# Redesigning a minibinder for the pyrophosphatase PpaX

Our target was the pyrophosphatase PpaX from Bacillota.

Target sequence: MIKSILFDFDGTLINTNDVIIEAWQYTYKHYGFDEVPVEHITKCFGEPLLVTMAREFPDIDPEESASVYRQRQADMAEKLVTVFDGIPVLLKELKRAGYKIGIVTSRTRESTMRYLKQFDIEEYFDGVVTCDDTDRHKPDPEPVLMGLKKLDTDKDCALMIGDSSFDMKSANNAGVKTVLVGWRAAAENGDVGECRVDYSIERPMDLMEILKEM

Starting minibinder: MKLTQRQFDRLWEIVKAIMEVMWPLKKRAREMKEKGIDPEGVKFLEDTAAELNAIARAILDFQAKYPPPGSQQ

Modelled complex:
Amino acid sequence: MIKSILFDFDGTLINTNDVIIEAWQYTYKHYGFDEVPVEHITKCFGEPLLVTMAREFPDIDPEESASVYRQRQADMAEKLVTVFDGIPVLLKELKRAGYKIGIVTSRTRESTMRYLKQFDIEEYFDGVVTCDDTDRHKPDPEPVLMGLKKLDTDKDCALMIGDSSFDMKSANNAGVKTVLVGWRAAAENGDVGECRVDYSIERPMDLMEILKEM
Amino acid sequence: MKLTQRQFDRLWEIVKAIMEVMWPLKKRAREMKEKGIDPEGVKFLEDTAAELNAIARAILDFQAKYPPPGSQQ
Repeated sequence: MIKSILFDFDGTLINTNDVIIEAWQYTYKHYGFDEVPVEHITKCFGEPLLVTMAREFPDIDPEESASVYRQRQADMAEKLVTVFDGIPVLLKELKRAGYKIGIVTSRTRESTMRYLKQFDIEEYFDGVVTCDDTDRHKPDPEPVLMGLKKLDTDKDCALMIGDSSFDMKSANNAGVKTVLVGWRAAAENGDVGECRVDYSIERPMDLMEILKEM
Repeated sequence: MKLTQRQFDRLWEIVKAIMEVMWPLKKRAREMKEKGIDPEGVKFLEDTAAELNAIARAILDFQAKYPPPGSQQ
């Protein structure tokens, strides 16, 4: 019987696509280039930022261009980072149904908690695992195992909800059943075909239907 | 296959070292070209910088395809 739901943060609960796109377009303009097609930006989402910076601005120190980019993200985050449609309703319904809810994210604690307060959804989470809590990171099972520990839940009684192969593999390695979400618009960089994906959902409330059948 | 963070960092050190050599060569070639001096030297510097760029790009492409865990923008 499922008792706990573990969520990834970026691409699952919060939508950062717009702030990433804005920060890239700003950075191009900062160095005197024209804006690029949005697809050019979105296909790079899974790449390490410094690698993309070195490729896109070969005559500029990648740490400098990354600094310009990160400052723009910080300036625009409050305006452009959103919660995905349906997520607040889902969180409320999960709590009403008695589930424990946790976050397992590669993001820092400071950043994660800031968004939880901004979106007024902090109250729904019984446990939060950030990159600051573990030595090893996804796809290693440690972050998911830490989430189980924080929710005092056996692996057989939890689901891991995420948008990437790293989420799926981390949960696979932890022995936790997986749900792949389909609402992150600008498509992903991981190949989930080599992962065990137990369920796939297209809208947040589809999770409630899966839970009814368990 | 994914790079470990240590493998990524070592490759990144190589990329940075290549860029630090490449940038001055490009700058030197541009200055010589603007003054109209030593066309064979200009070509040599431009060709050398292009070869360095190709190596750096190959490494960057590999790092982008096999990023270490937790990579995000």

Every structure and every effect on binding you will meet here was computed rather than measured.

## K to Y at position 2, P to E at position 69

We began with these two swaps in the binder's loops, and they were predicted to boost affinity. K2 had rested on the target's F166. Y2 kept that contact, reached P139 and hydrogen-bonded to S165. E69 gave up the proline's contact with target P139 for K138 and F166. An aromatic ring suits a proline and phenylalanine surface, and an acid suits a lysine neighbor, so either swap might have helped. Both entered the working design.

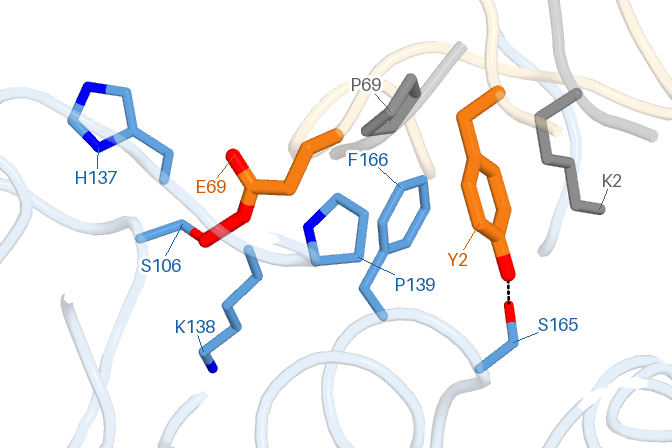
K to Y at position 2 and P to E at position 69 near target K138, P139, S165 and F166, with old side chains gray, new ones orange and target residues blue. Here and below, any dashes link polar atoms that lie close in one sampled model; the text follows the consensus of the predictions, so the two can differ.

## F to M at position 8, L to Q at position 60

In the modelled complex, this variant bound far less favorably than the working design. F8 had lain against the target's P48 and V51, and L60 against V51 and A54. The variant could not be placed reliably, so we had no new contacts to read. Losing a ring and adding a polar amide plausibly spoiled this greasy patch.

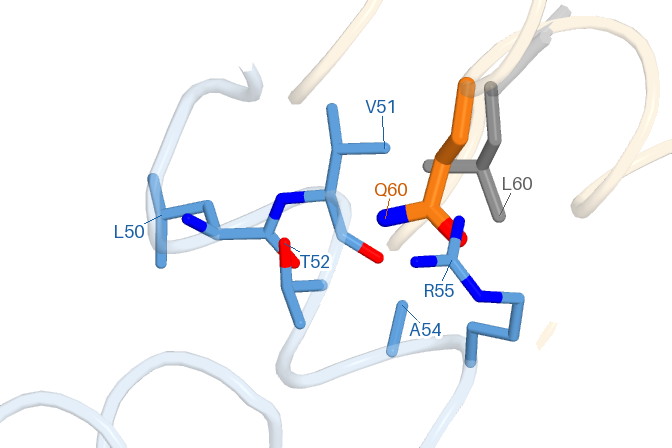
L to Q at position 60, laid onto the earlier design's pose, beside target V51, A54 and R55.

## M to G at position 19, Q to E at position 63

This variant behaved as a severely compromised binder in the prediction. M19 had covered target P62, and Q63 had touched target V51. Again, no trustworthy pose emerged. Glycine removes a side chain and tends to loosen helices, while glutamate brings charge next to a valine. Either could have been responsible.

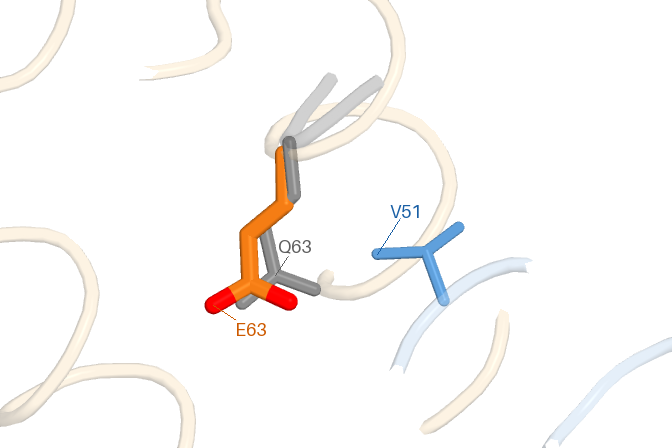
Q to E at position 63 beside target V51.

## Y to E at position 2, S to T at position 71

Think of this pair as a predicted downgrade. E2 kept the target's P139 and F166, lost the hydrogen bond to S165 and formed a salt bridge with K169. T71 still touched target P48 and added a backbone hydrogen bond with L49. On paper that looked attractive, and the contacts did not explain the decline. We kept Y2 and S71.

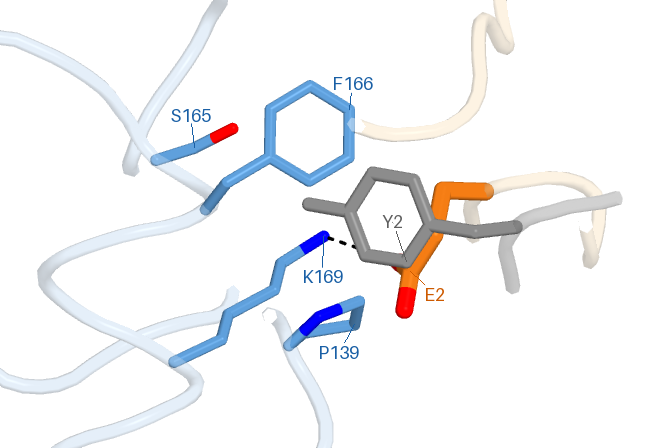
Y to E at position 2 near target P139, S165, F166 and K169.

## W to R at position 23, P to T at position 68

Under these swaps, computed affinity fell steeply. W23 had hydrogen-bonded to the backbone of target P58 while lying across I60, D61 and P62. Binder P68 had only grazed the target. With no dependable pose for the variant, the lost tryptophan was the natural suspect, but this step could not separate the two.

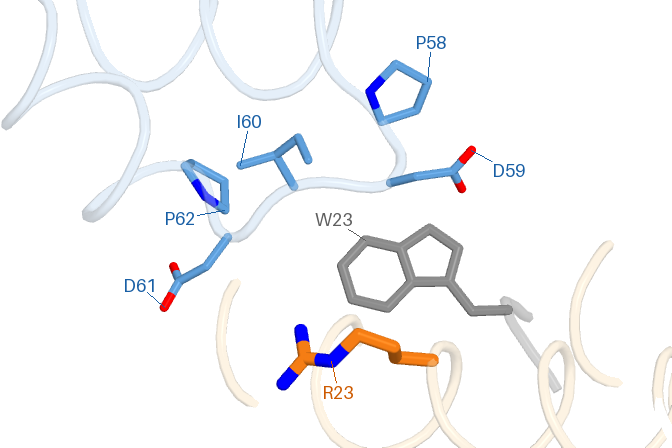
W to R at position 23 by the target stretch from P58 to P62.

## N to Q at position 53

Against the target, this form was predicted to perform better than the working design. N53, in the binder's second helix, had made no lasting contact, whereas Q53 reached the target's P58. One extra methylene probably bridged the gap. We carried Q53 forward, although a couple of hydrogen bonds disappeared elsewhere.

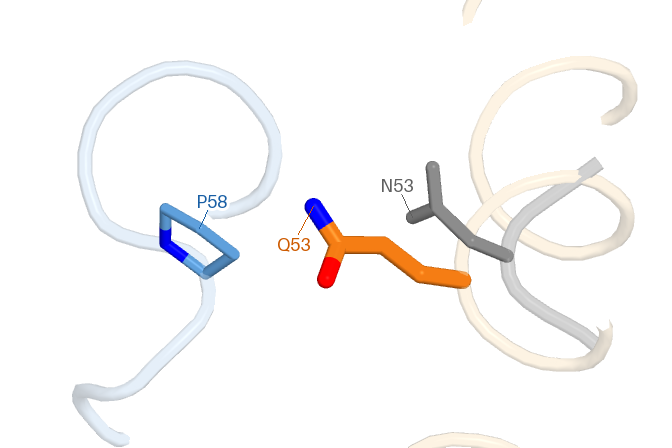
N to Q at position 53 beside target P58.

## W to F at position 12, P to A at position 67

These swaps were also expected to raise affinity. In the first helix, F12 held the target's L50, A54 and P62 but let go of V51. In the tail, A67 kept target P48 and released F166. Meanwhile, binder M19 gained target A54 and P58. Perhaps the smaller ring let the helix settle differently, though neither swap was tested alone. Both joined the working design.

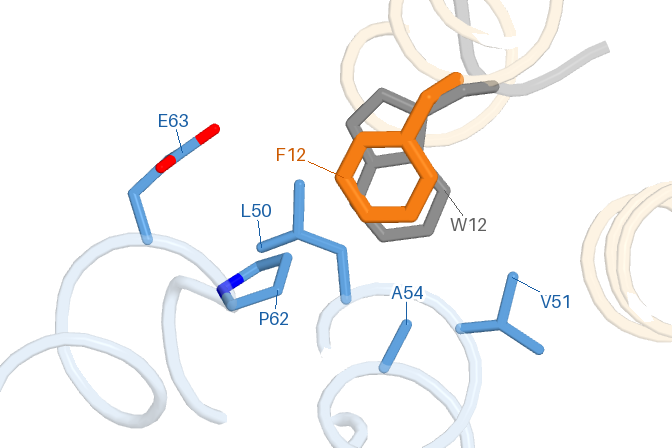
W to F at position 12 among target L50, V51, A54 and P62.

## L to A at position 60, E to V at position 69

Modelled with the target, this variant bound far less favorably. A60 still touched target V51 but no longer reached A54. V69 stayed against target K138 and F166, but lost S106 as well as the salt bridge and backbone hydrogen bond to K138. We had thinned a hydrophobic contact and removed a charge pair at once, and both may have mattered.

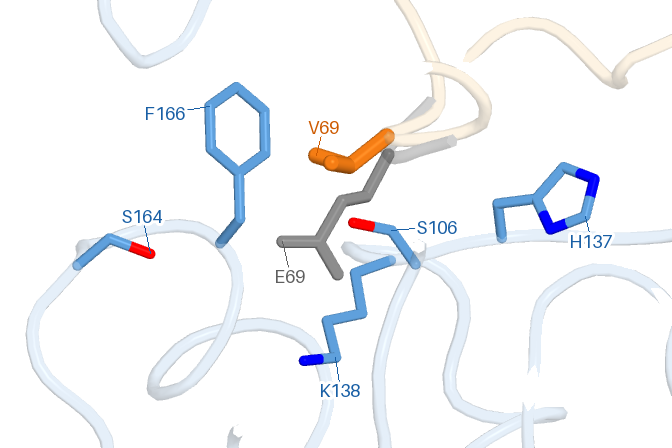
E to V at position 69 near target S106, K138 and F166.

## Y to H at position 2, L to F at position 60

The prediction made this variant a much poorer binder. Y2 had sat on target P139, and L60 on V51 and A54, but the variant's position was too uncertain to interpret. Histidine offers a smaller, more polar ring, and phenylalanine may have been too bulky for the leucine's place.

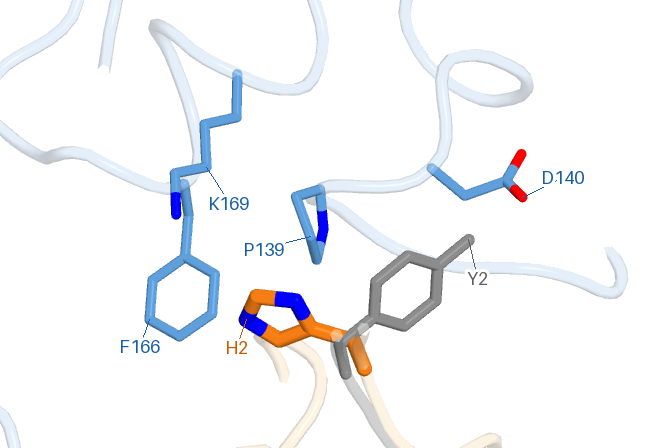
Y to H at position 2 near target P139, D140 and F166.

## W to R at position 23

Taken alone, this swap counted as a predicted downgrade. R23 kept the hydrogen bond to the backbone of target P58, added one to the backbone of I60 and still touched D59. However, it lost the tryptophan's packing on I60 and D61. Notice that a positive charge near two aspartates did not compensate. This loop seemed to favor a broad ring.

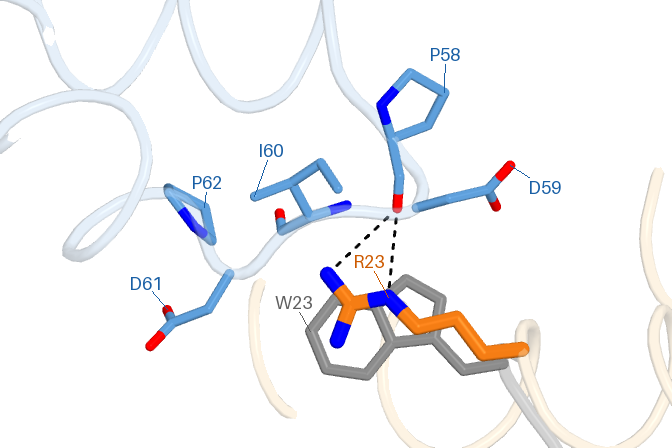
W to R at position 23 against target P58, D59, I60 and D61.

## K to H at position 16, W to Y at position 23

With this pair, expected affinity dropped a long way. K16 had formed a salt bridge with target D61 and touched P62, while H16 managed only a hydrogen bond to D61. Y23 lay on target P58 and D59 and bonded to the backbone of I60, but no longer covered I60 and D61. Binder F12, M19 and Q63 lost contacts too, suggesting a wider loosening.

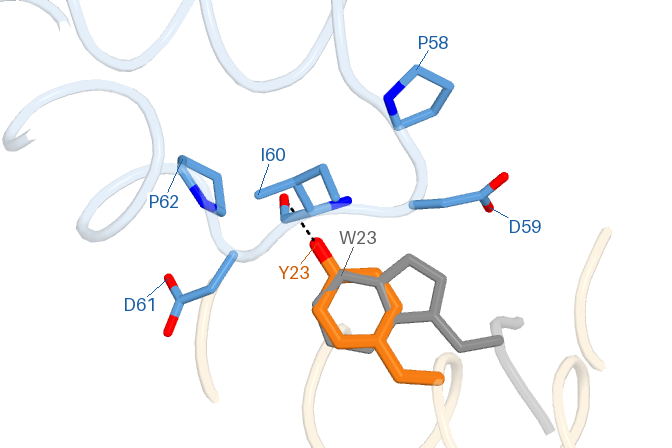
W to Y at position 23 alongside the target stretch from P58 to P62.

## P to T at position 68, Q to E at position 72

This form outperformed the working design in the prediction. Where P68 had merely brushed the target, T68 packed on H137, K138 and P139. Q72 had lain on target G46, E47 and F166. E72 instead sat against target L49, formed a salt bridge with R70 and hydrogen-bonded through its backbone to the target's Y69 and Q73. Binder G70 also gained a backbone bond with target G46. Removing the proline may have freed the tail while the acid anchored it. We kept both.

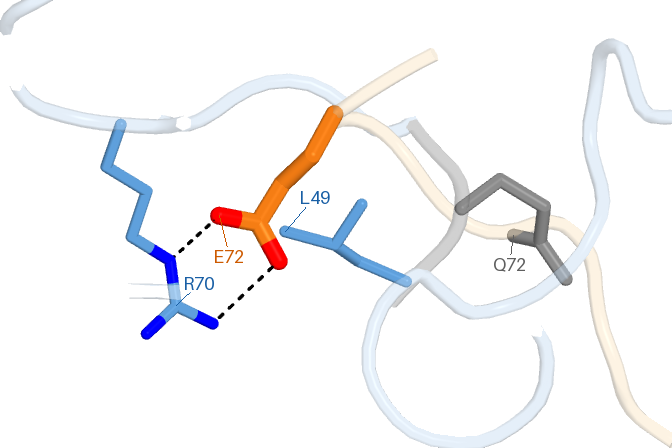
Q to E at position 72, with the old binder laid onto the new pose, near target L49 and R70.

## E to K at position 69

This charge reversal was predicted to compromise affinity. E69 sat close to the target's acidic D8 and D167, so you might have expected lysine to help. K69 kept the packing and the backbone bond to target K138, but lost the salt bridge to that residue and a hydrogen bond to S106. Neighboring tail contacts slipped as well. Those partners apparently outweighed the nearby repulsion.

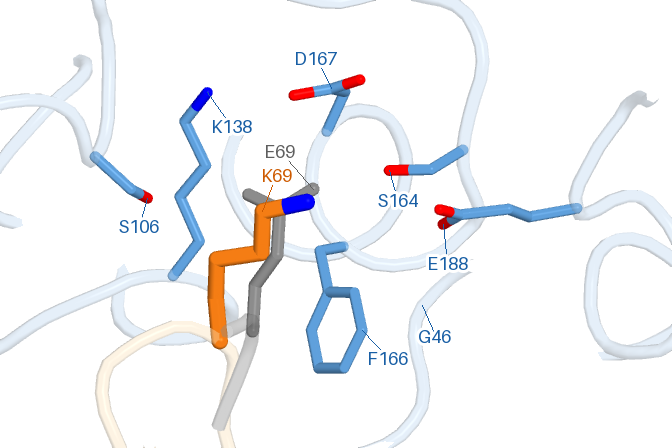
E to K at position 69 among target S106, K138, F166 and D167.

## Q to R at position 53, L to Q at position 60

In the computed complex, this variant bound far less favorably. R53 still touched target P58. Q60 hydrogen-bonded to the backbone of target V51 and kept A54, but lost the leucine's packing on V51 and R55. Every variant lacking L60 had fared badly, which pointed toward leucine, though each had carried another swap.

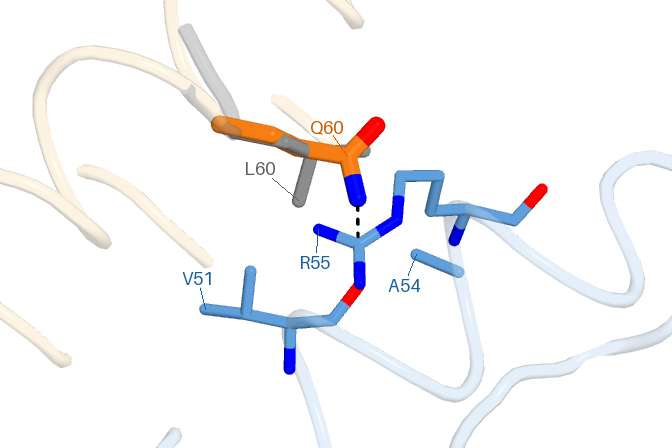
L to Q at position 60 beside target V51, A54 and R55.

## E to L at position 72

This variant behaved as a weaker binder in the model. L72 lay on target G46, E47, P48 and F166, much where the original glutamine had been. Gone were the salt bridge with target R70 and the backbone bonds to the target's Y69 and Q73. This single swap supported the idea that the acid held the tail in place.

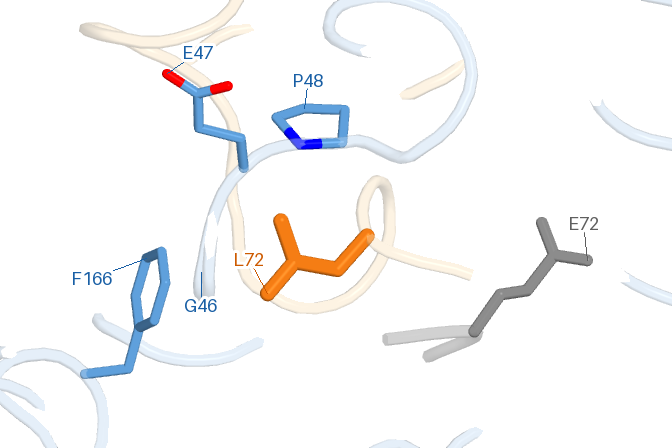
E to L at position 72, with the old binder laid onto the new pose, near target G46, E47, P48 and F166.

## R to E at position 57, A to W at position 64

Think of these swaps as a large predicted downgrade. R57 had packed on target R55, and E57 made no persistent contact despite its complementary charge. W64 spread from the alanine's lone partner, target E47, onto G46, P48 and F166. That extra contact did not rescue the pair, and the ring may have crowded the space used by the tail.

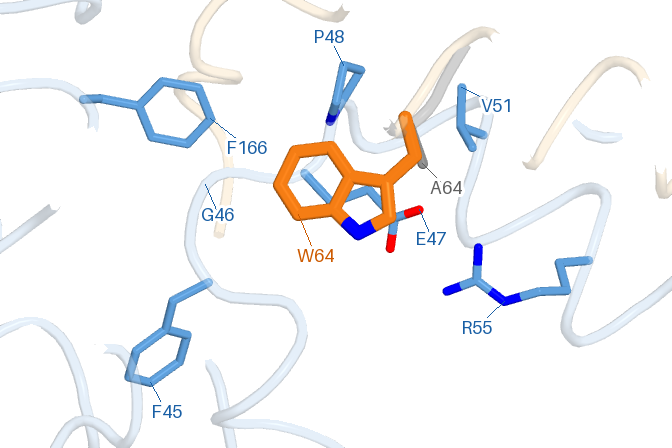
A to W at position 64 near target G46, E47, P48 and F166.

## What PpaX asked of a binder

The best design was the one that gained T68 and E72, on top of Y2, F12, Q53, A67 and E69. It was predicted to bind far better than the start, with a confidently modelled interface.

Final sequence: MYLTQRQFDRLFEIVKAIMEVMWPLKKRAREMKEKGIDPEGVKFLEDTAAELQAIARAILDFQAKYATEGSEQ

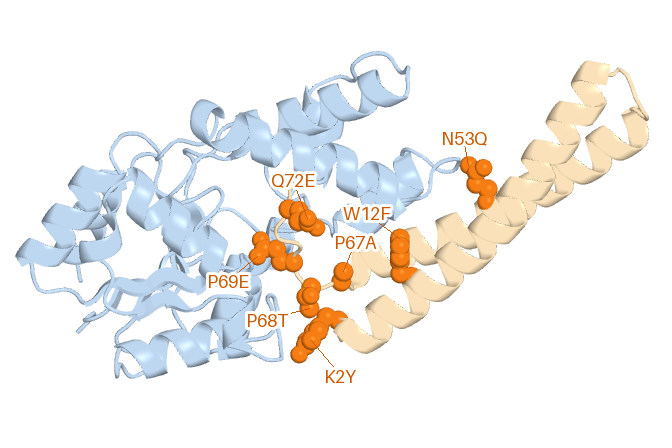
The whole final complex, with the target pale blue, the binder pale orange and side chains that differ from the start as orange spheres.

The predictions favored hydrophobic side chains, the binder's F8, F12, M19 and L60, over the target's P48, L50, V51, A54 and P62. Along the target stretch from P58 to D61, they favored tryptophan at binder position 23 and glutamine at 53, with K16 and K26 pairing with target D61 and D59. In the tail, they favored acids at 69 and 72, facing target K138 and R70, while the binder's terminal Q73 hydrogen-bonded to target W24 and T52. Y2, finally bonded to target D140, and A67 and T68 were favored only as members of pairs.

The clearest things to avoid were arginine at 23, lysine at 69 and leucine at 72. Paired swaps also cautioned against replacing L60, stripping the side chain from 19 or adding bulk at 64. A new salt bridge or a larger contact patch was not by itself enough to improve predicted binding.